User: The target is a DUF779 domain-containing protein from Helicobacter, and the binder is an 85-residue minibinder.

Target sequence: MTKVQDIEITQEAKDLLAELKAENNDSLILYLSGGCCDGSALLCYEKNDFKLGNSDVLLGIVENVGIYTHISHFSFLKNNTFLLYVENGNGSEYSLEYGKNKYFVLNTNICQKN

Starting binder: VLEKIERIIELRERLRILRKELREVEKILERRLGYEFGEGGGHYSGHLSPEEFYYVMQWIKIKNEMRRARVEIRKLREEIREELQ

Predicted starting complex, target first:
């Protein structure tokens, strides 16, 4: 019953995903954990290292990589605009791009800062 | 070339250490979660206690560090081959 959302993606994020795909046999998953406005809450895993639970739903697909989140977060996020981009910095140790001095950020219009 | 060879040696030693740490974390998780936590990875979004969640996240962190080390070794080997041609 959950509807896949449209997610825009920057060229920098496409390039980072392509690099990670080449390094990981295209076996990637993105997971949005924590708050909807926390950029460090989007994590990239190798698909076999992270198991989705029964309450996880597909938020959208970018570059053939699924972005998942908990259904309670989906309820807040649906019917909004989304942008996947990259910031400079280390990001999270739990995310595959750690150590590349860049990390994924998923932004949505409901998370706009004042 | 020599600096790249030294880096590969360092990374291989780090992989040895990480394998030991991974095995210790896996032992803890197997005892706590049983066979559910096998080669298929951790259960991130299930019903985990804070302690179980901590060890699952440590497992993921160690796995990612090992992947990064292996990728770096592969890239360094390719660079050395190109420099020696």
């Amino acid at each position: 019953m959950t509807k896949v959302q449209d997610i825009e993606i920057t060229q920098e994020a496409k390039d980072l995903l392509a690099e990670l795909k080449a390094e990981n046999n295209d076996s990637l998953i993105l997971y949005l954990s924590g708050g909807c406005c926390d950029g460090s809450a989007l994590l990239c895993y190798e698909k076999n290292d992270f198991k989705l639970g029964n309450s996880d739903v597909l938020l959208g697909i970018v570059e053939n990589v699924g972005i998942y989140t908990h259904i309670s977060h989906f309820s807040f996020l649906k019917n909004n605009t989304f942008l996947l981009y990259v910031e400079n910095g280390n990001g999270s140790e739990y995310s595959l791009e750690y150590g590349k001095n860049k990390y994924f950020v998923l932004n949505t219009n409901i998370c706009q800062k004042n | 070339v020599l600096e790249k060879i030294e880096r590969i040696i360092e990374l291989r030693e780090r992989l040895r250490i990480l394998r030991k740490e991974l095995r210790e974390v896996e032992k803890i998780l197997e005892r706590r979660l049983g066979y559910e936590f096998g080669e298929g990875g951790g259960h991130y979004s299930g019903h985990l206690s804070p302690e179980e969640f901590y060890y699952v996240m440590q497992w993921i962190k160690i796995k990612n560090e090992m992947r990064r080390a292996r990728v770096e070794i592969r890239k360094l080997r390719e660079e050395i081959r190109e420099e020696l041609q």

What is the site like?

Model: It combines acidic target residues (E23, E46, D49, D56, E93), tyrosines (Y45, Y94, Y98) and a loop running from F50 to G53. The binder meets it mainly with its second helix and the preceding loop. All structures and binding effects here are computed predictions, with no experimental measurement behind them.

User: Each design mutates the current lead, initially the starting binder. What does K63L+V71I do?

Model: K63L+V71I is far inferior by the score. In the lead, binder K63 forms a salt bridge with target D49, and V71 rests against target E23. The variant has no reliable placement. Losing the charge pair is a plausible cause, but the two mutations are not separated.

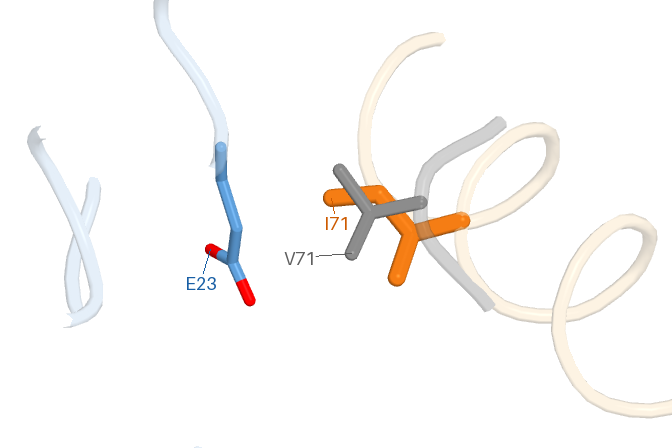
Binder V71I beside target E23, with the old side chain gray, the new one orange and the target blue. The close-ups each come from a single predicted structure, whose polar contacts are dashed; the text follows the consensus of the predictions, so the two can differ.

User: What about E39D+R67K?

Model: By the model, E39D+R67K is about as likely to bind, so the lead stays. Binder loop position 39 only grazes target N48 either way. On the helix, lysine keeps arginine's salt bridges to target E46 and D49, suggesting that either positive side chain serves.

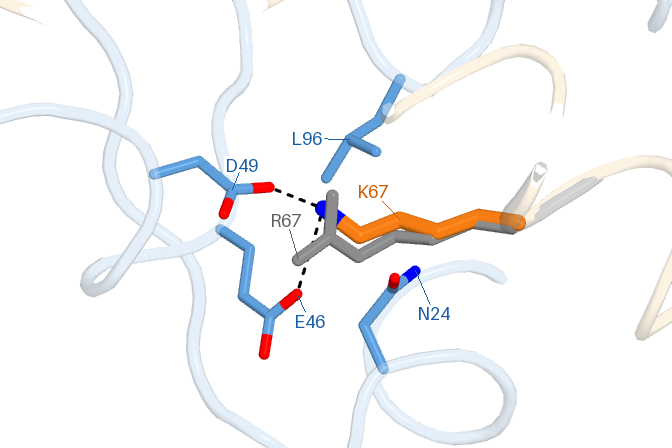
Binder R67K with target N24, E46, D49 and L96.

User: And E39I+R67H, at the same positions?

Model: The model makes E39I+R67H much less likely to bind, and cannot place it with confidence. Histidine is shorter than arginine and mostly neutral, so it probably cannot hold target E46 and D49 as lysine does. Binder I39 may also contribute.

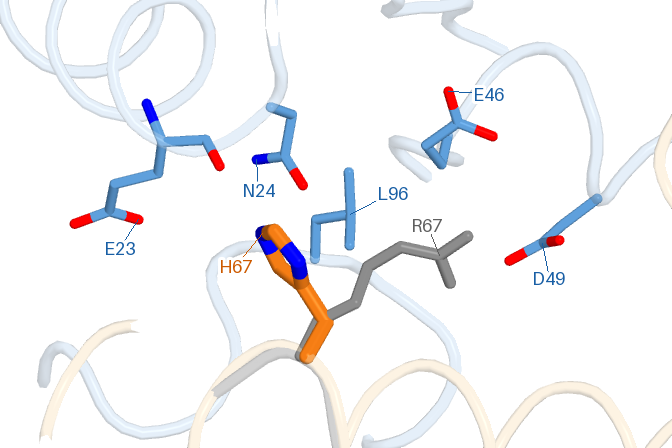
Binder R67H, overlaid on the earlier design's pose, near target E46 and D49.

User: How does G40S+N64F fare?

Model: G40S+N64F scores as far inferior, with no dependable pose. In the lead, binder G40 brushes target N48 and K51, while binder N64 hydrogen-bonds to the backbone of target Y94. A phenylalanine side chain cannot make that bond and may crowd the spot.

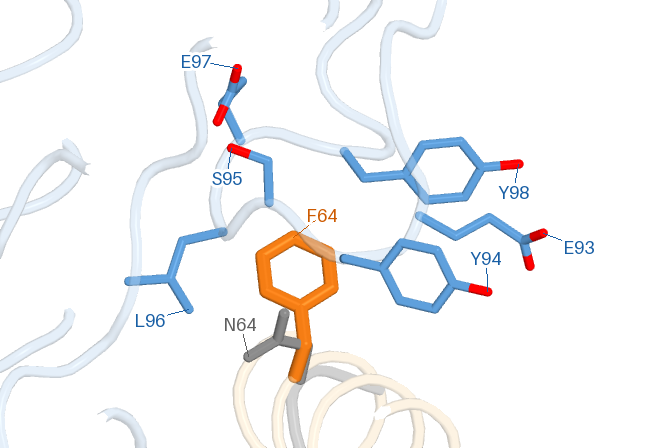
Binder N64F, laid onto the earlier pose, with target residues E93 through Y98.

User: What happens with I60T+R68S?

Model: Binding is much less likely for I60T+R68S, by the model. Binder I60 and R68 lie against target Y45 and Y98, respectively. Smaller polar side chains would presumably cover less of those rings, though the variant's position is too uncertain to tell.

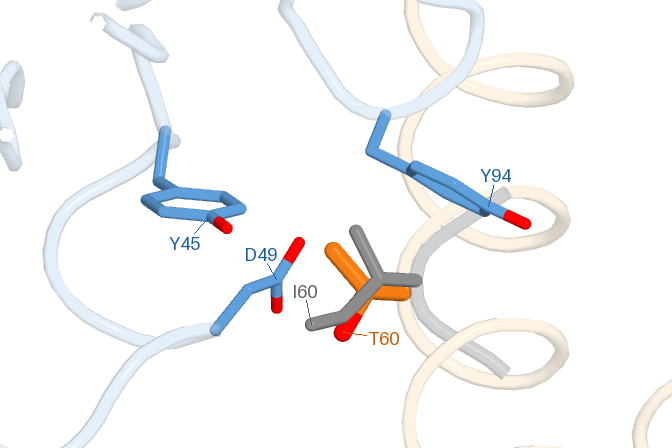
Binder I60T, laid onto the earlier pose, near target Y45, D49 and Y94.

User: And E39K+K63R?

Model: E39K+K63R is superior by the score and becomes the current lead. Binder R63 keeps the salt bridge to target D49 and also presses against that residue, while position 39 gives up its faint touch on target N48. Arginine's broad charged group may fit the aspartate better, although neither mutation is tested alone.

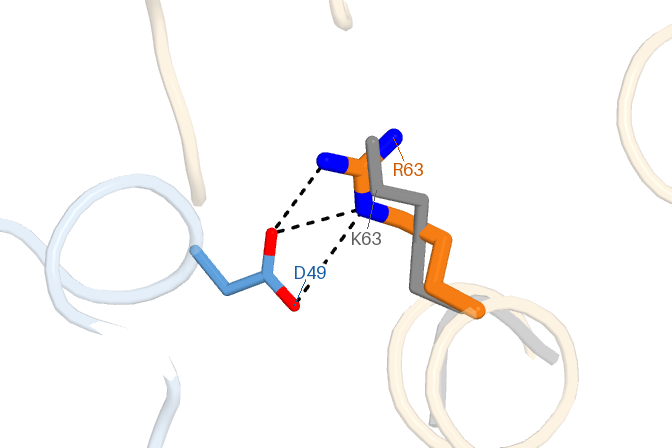
Binder K63R beside target D49.

User: What comes of V1P+F37Y+G38L+G42V?

Model: By the model, V1P+F37Y+G38L+G42V is more likely to bind, and all four mutations carry forward. Binder G42 has a backbone hydrogen bond to target N48, whereas V42 bonds to the backbones of target D49 and K51. The backbones of binder Y37, K39 and G41 now bond to target K51, and G41 also pairs with target N48. Binder positions 1 and 38 still make no lasting contact. Since the new bonds use the binder's main chain, the gain may come from a better loop shape.

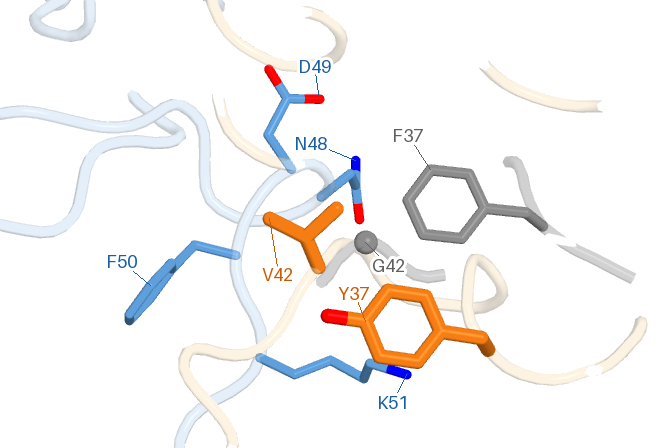
Binder G42V and F37Y with target N48, D49, F50 and K51.

User: How about R12E+H47E?

Model: R12E+H47E is about level by the score, and the lead is unchanged. Binder position 12, on the first helix, and position 47, in the loop, make no steady target contact before or after, which probably explains why they accept negative charge.

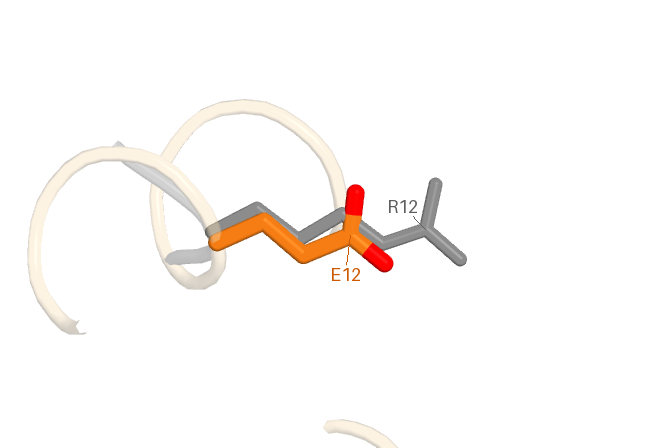
Binder R12E, with no target residue close enough to draw.

User: What does V42D+Y44E+N64M+K75F do?

Model: V42D+Y44E+N64M+K75F is far inferior by the score and has no trustworthy pose. In the lead, binder Y44 lies against target Y31, S33 and F50 and hydrogen-bonds to target Y45. The design replaces that ring, alters the backbone-bonded V42, and removes the groups through which binder N64 and K75 engage target Y94 and E23. It also adds negative charge near an acidic surface. Any of these could matter.

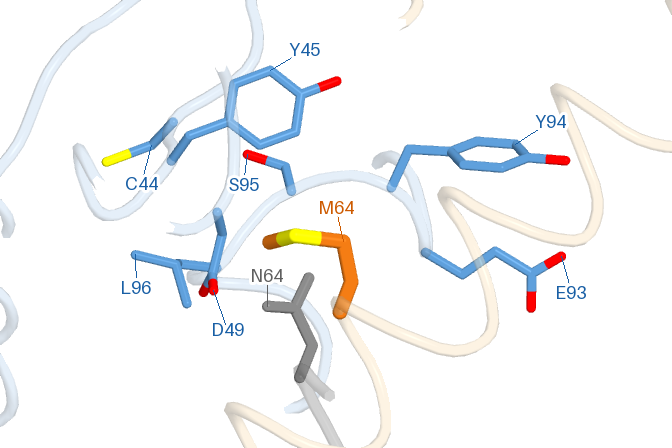
Binder N64M among target Y45, D49, Y94 and L96.

User: And K39Y+V42P+R67I+K75A?

Model: The model finds K39Y+V42P+R67I+K75A much less likely to bind and leaves its placement unresolved. Binder I67 and A75 cannot form the lead's salt bridges to target E46, D49 and E23. Binder positions 39 and 42 normally bond to the target through their backbones, and proline, lacking an amide hydrogen, may disrupt that arrangement.

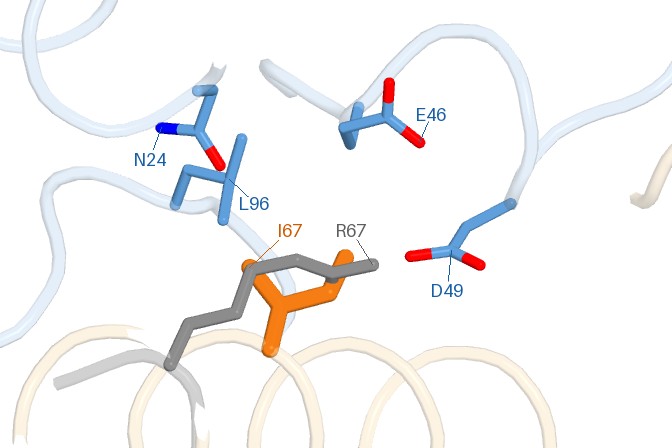
Binder R67I with target N24, E46, D49 and L96.

User: How does M57Y+V71Y compare?

Model: M57Y+V71Y is inferior by the score. Binder Y57 still meets target Y94, and Y71 touches target A22 as well as E23. Binder N64 gains contact with target L96, but binder Y44, I60 and R68 lose their packing against target Y31, Y94 and Y98, respectively. The larger rings may shift how the binder sits.

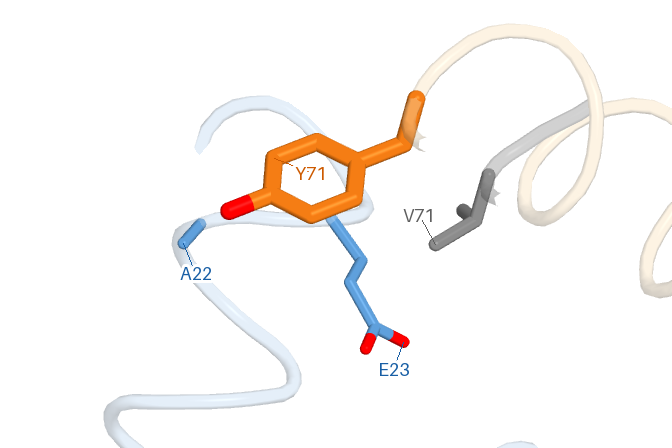
Binder V71Y beside target A22 and E23.

User: What about E36D+K39V+G41S+I60L?

Model: E36D+K39V+G41S+I60L is less likely to bind, by the model. Binder D36 turns a faint contact with target K51 into a salt bridge, L60 adds contact with target D49, and H43 reaches target Y31. However, binder positions 37, 39, 41 and 42 lose their backbone hydrogen bonds to the target. That network seems to be worth more than the additions, and it may need glycine's flexibility at 41.

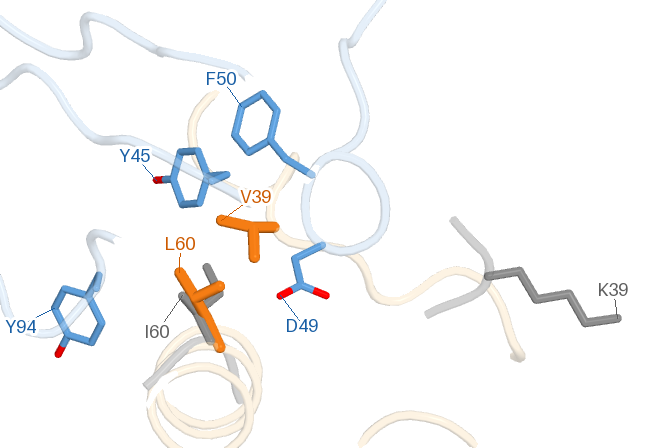
Binder I60L and K39V with target Y45, D49, F50 and Y94.

User: What is the result for R63Y+K75R?

Model: By the score, R63Y+K75R is far inferior, and no reliable pose emerges. Binder R75 retains the charge that pairs with target E23, so suspicion falls more on Y63, which cannot replace arginine's salt bridge to target D49.

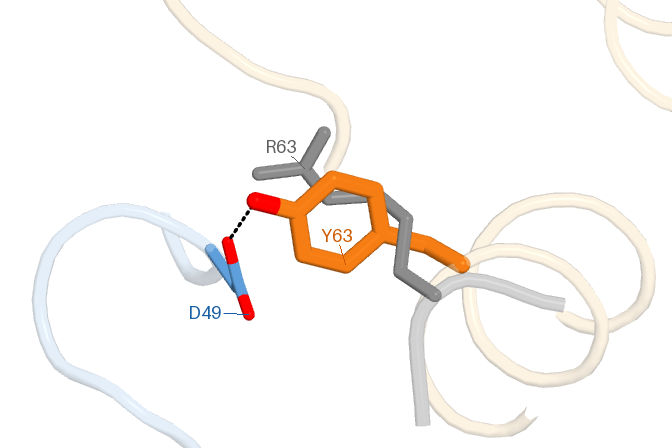
Binder R63Y beside target D49.

User: And R63E+K75Y?

Model: R63E+K75Y is much less likely to bind according to the model, which cannot settle on a placement. Neither new side chain can form the lead's salt bridges to target D49 and E23, and binder E63 would be expected to repel the aspartate.

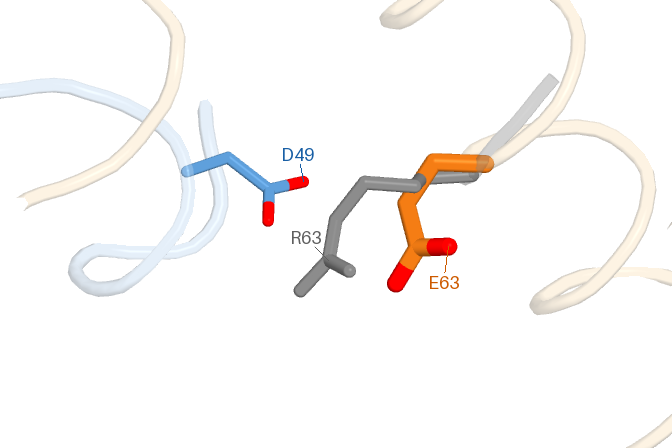
Binder R63E, overlaid on the earlier pose, beside target D49.

User: How does R63F+N64S do?

Model: The score marks R63F+N64S as far inferior, and its contacts are uncertain. Phenylalanine removes the charge facing target D49, while serine may be too short to reproduce binder N64's bond to the backbone of target Y94.

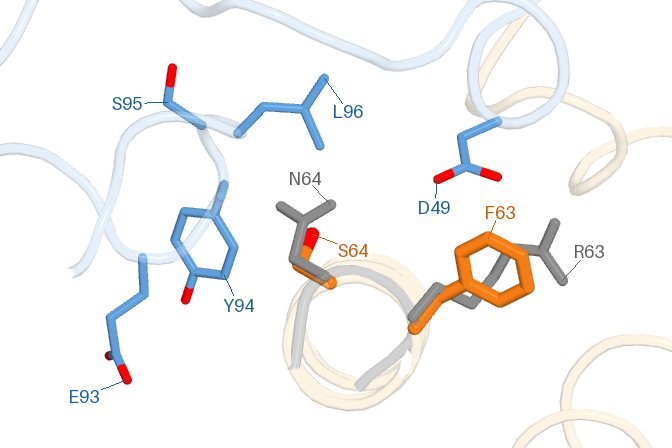
Binder R63F and N64S, laid onto the earlier pose, near target D49 and Y94.

User: What does G41P+M57L do?

Model: By the model, binding becomes much less likely with G41P+M57L. Binder L57 preserves the contact with target Y94, but P41 loses glycine's bonds to target N48 and K51 and only skims D49. Binder Y37 and K39 also release target K51, and V42 loses its bond to target D49, although H43 gains contact with target Y31. Proline's rigid ring probably distorts the loop.

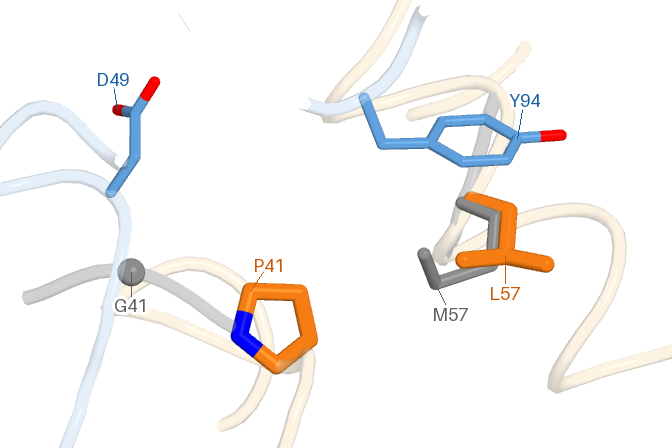
Binder G41P and M57L near target D49 and Y94, with the old binder laid onto the new pose.

User: How about H43Q+Y44L?

Model: H43Q+Y44L is superior by the score and takes over as the current lead. Binder position 43 moves its contact from target K51 to G53. Binder L44 stays against target F50 while giving up tyrosine's contacts with target Y31, S33 and Y45, and binder S45 recovers its starting hydrogen bond to target D56. The loop may sit more comfortably, but the contacts alone do not explain the gain.

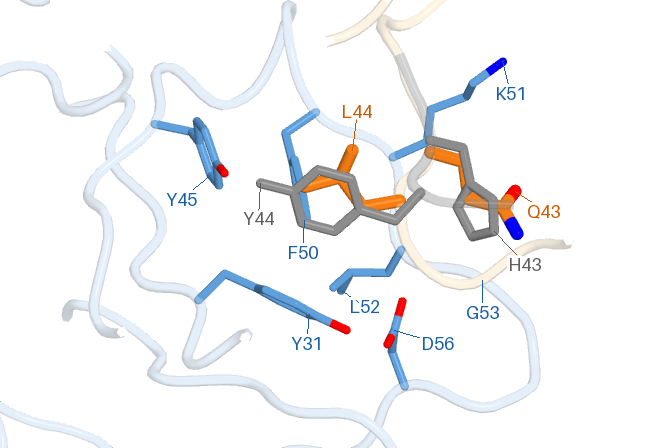
Binder Y44L and H43Q with target Y31, Y45, F50, K51, G53 and D56.

User: And G41I+R67Q?

Model: G41I+R67Q is much less likely to bind, by the model, and lacks a dependable pose. Neutral glutamine cannot keep binder R67's salt bridges to target E46 and D49. Branched isoleucine may also prevent the loop shape that lets binder G41 bond to target N48 and K51.

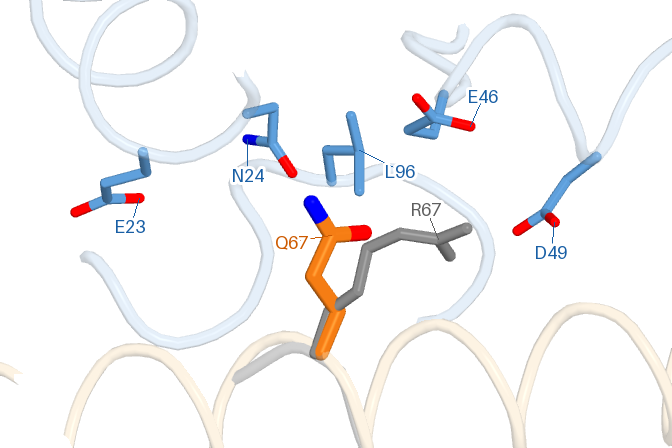
Binder R67Q, overlaid on the earlier pose, near target E46 and D49.

User: Which design is best overall?

Model: The best carries V1P+F37Y+G38L+E39K+G42V+H43Q+Y44L+K63R. It is far superior to the start by the score, and its interface is predicted with confidence.

Final binder: PLEKIERIIELRERLRILRKELREVEKILERRLGYEYLKGGVQLSGHLSPEEFYYVMQWIKIRNEMRRARVEIRKLREEIREELQ

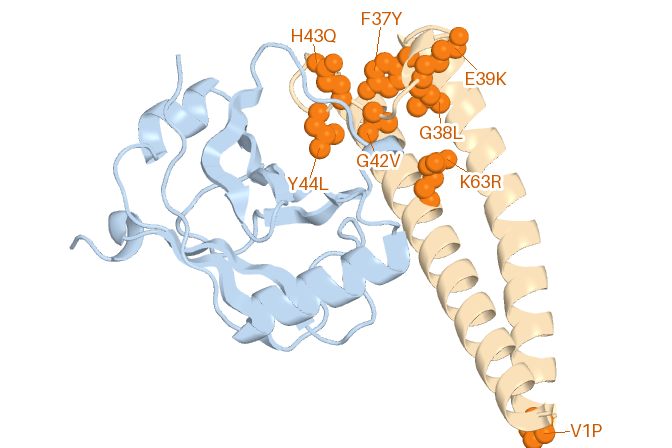
The whole final complex, with the target pale blue, the binder pale orange and side chains that differ from the start as orange spheres.

User: What does this target want from a binder?

Model: The predictions favor a helix that offers long, positive side chains to the target's acids. Binder R63 pairs with target D49, arginine or lysine at 67 with target E46 and D49, K61 with target E93, and K75 with target E23. Among these sits polar N64, bonded to the backbone of target Y94. Binder M57, I60 and R68 cover the target's tyrosines, while W59 and V71 rest on target D49 and E23.

They also favor a binder loop whose backbone bonds to target N48, D49 and K51, with glycine at 41 and valine at 42. Further along, binder Q43 meets target G53, hydrophobic L44 meets target F50, and S45 hydrogen-bonds to target D56.

The predictions argue against removing positive charge at binder 63 or 67, replacing G41 or N64, shrinking I60 and R68 together, or putting large rings at both 57 and 71. Because every design combines mutations, these preferences for individual positions remain inferences.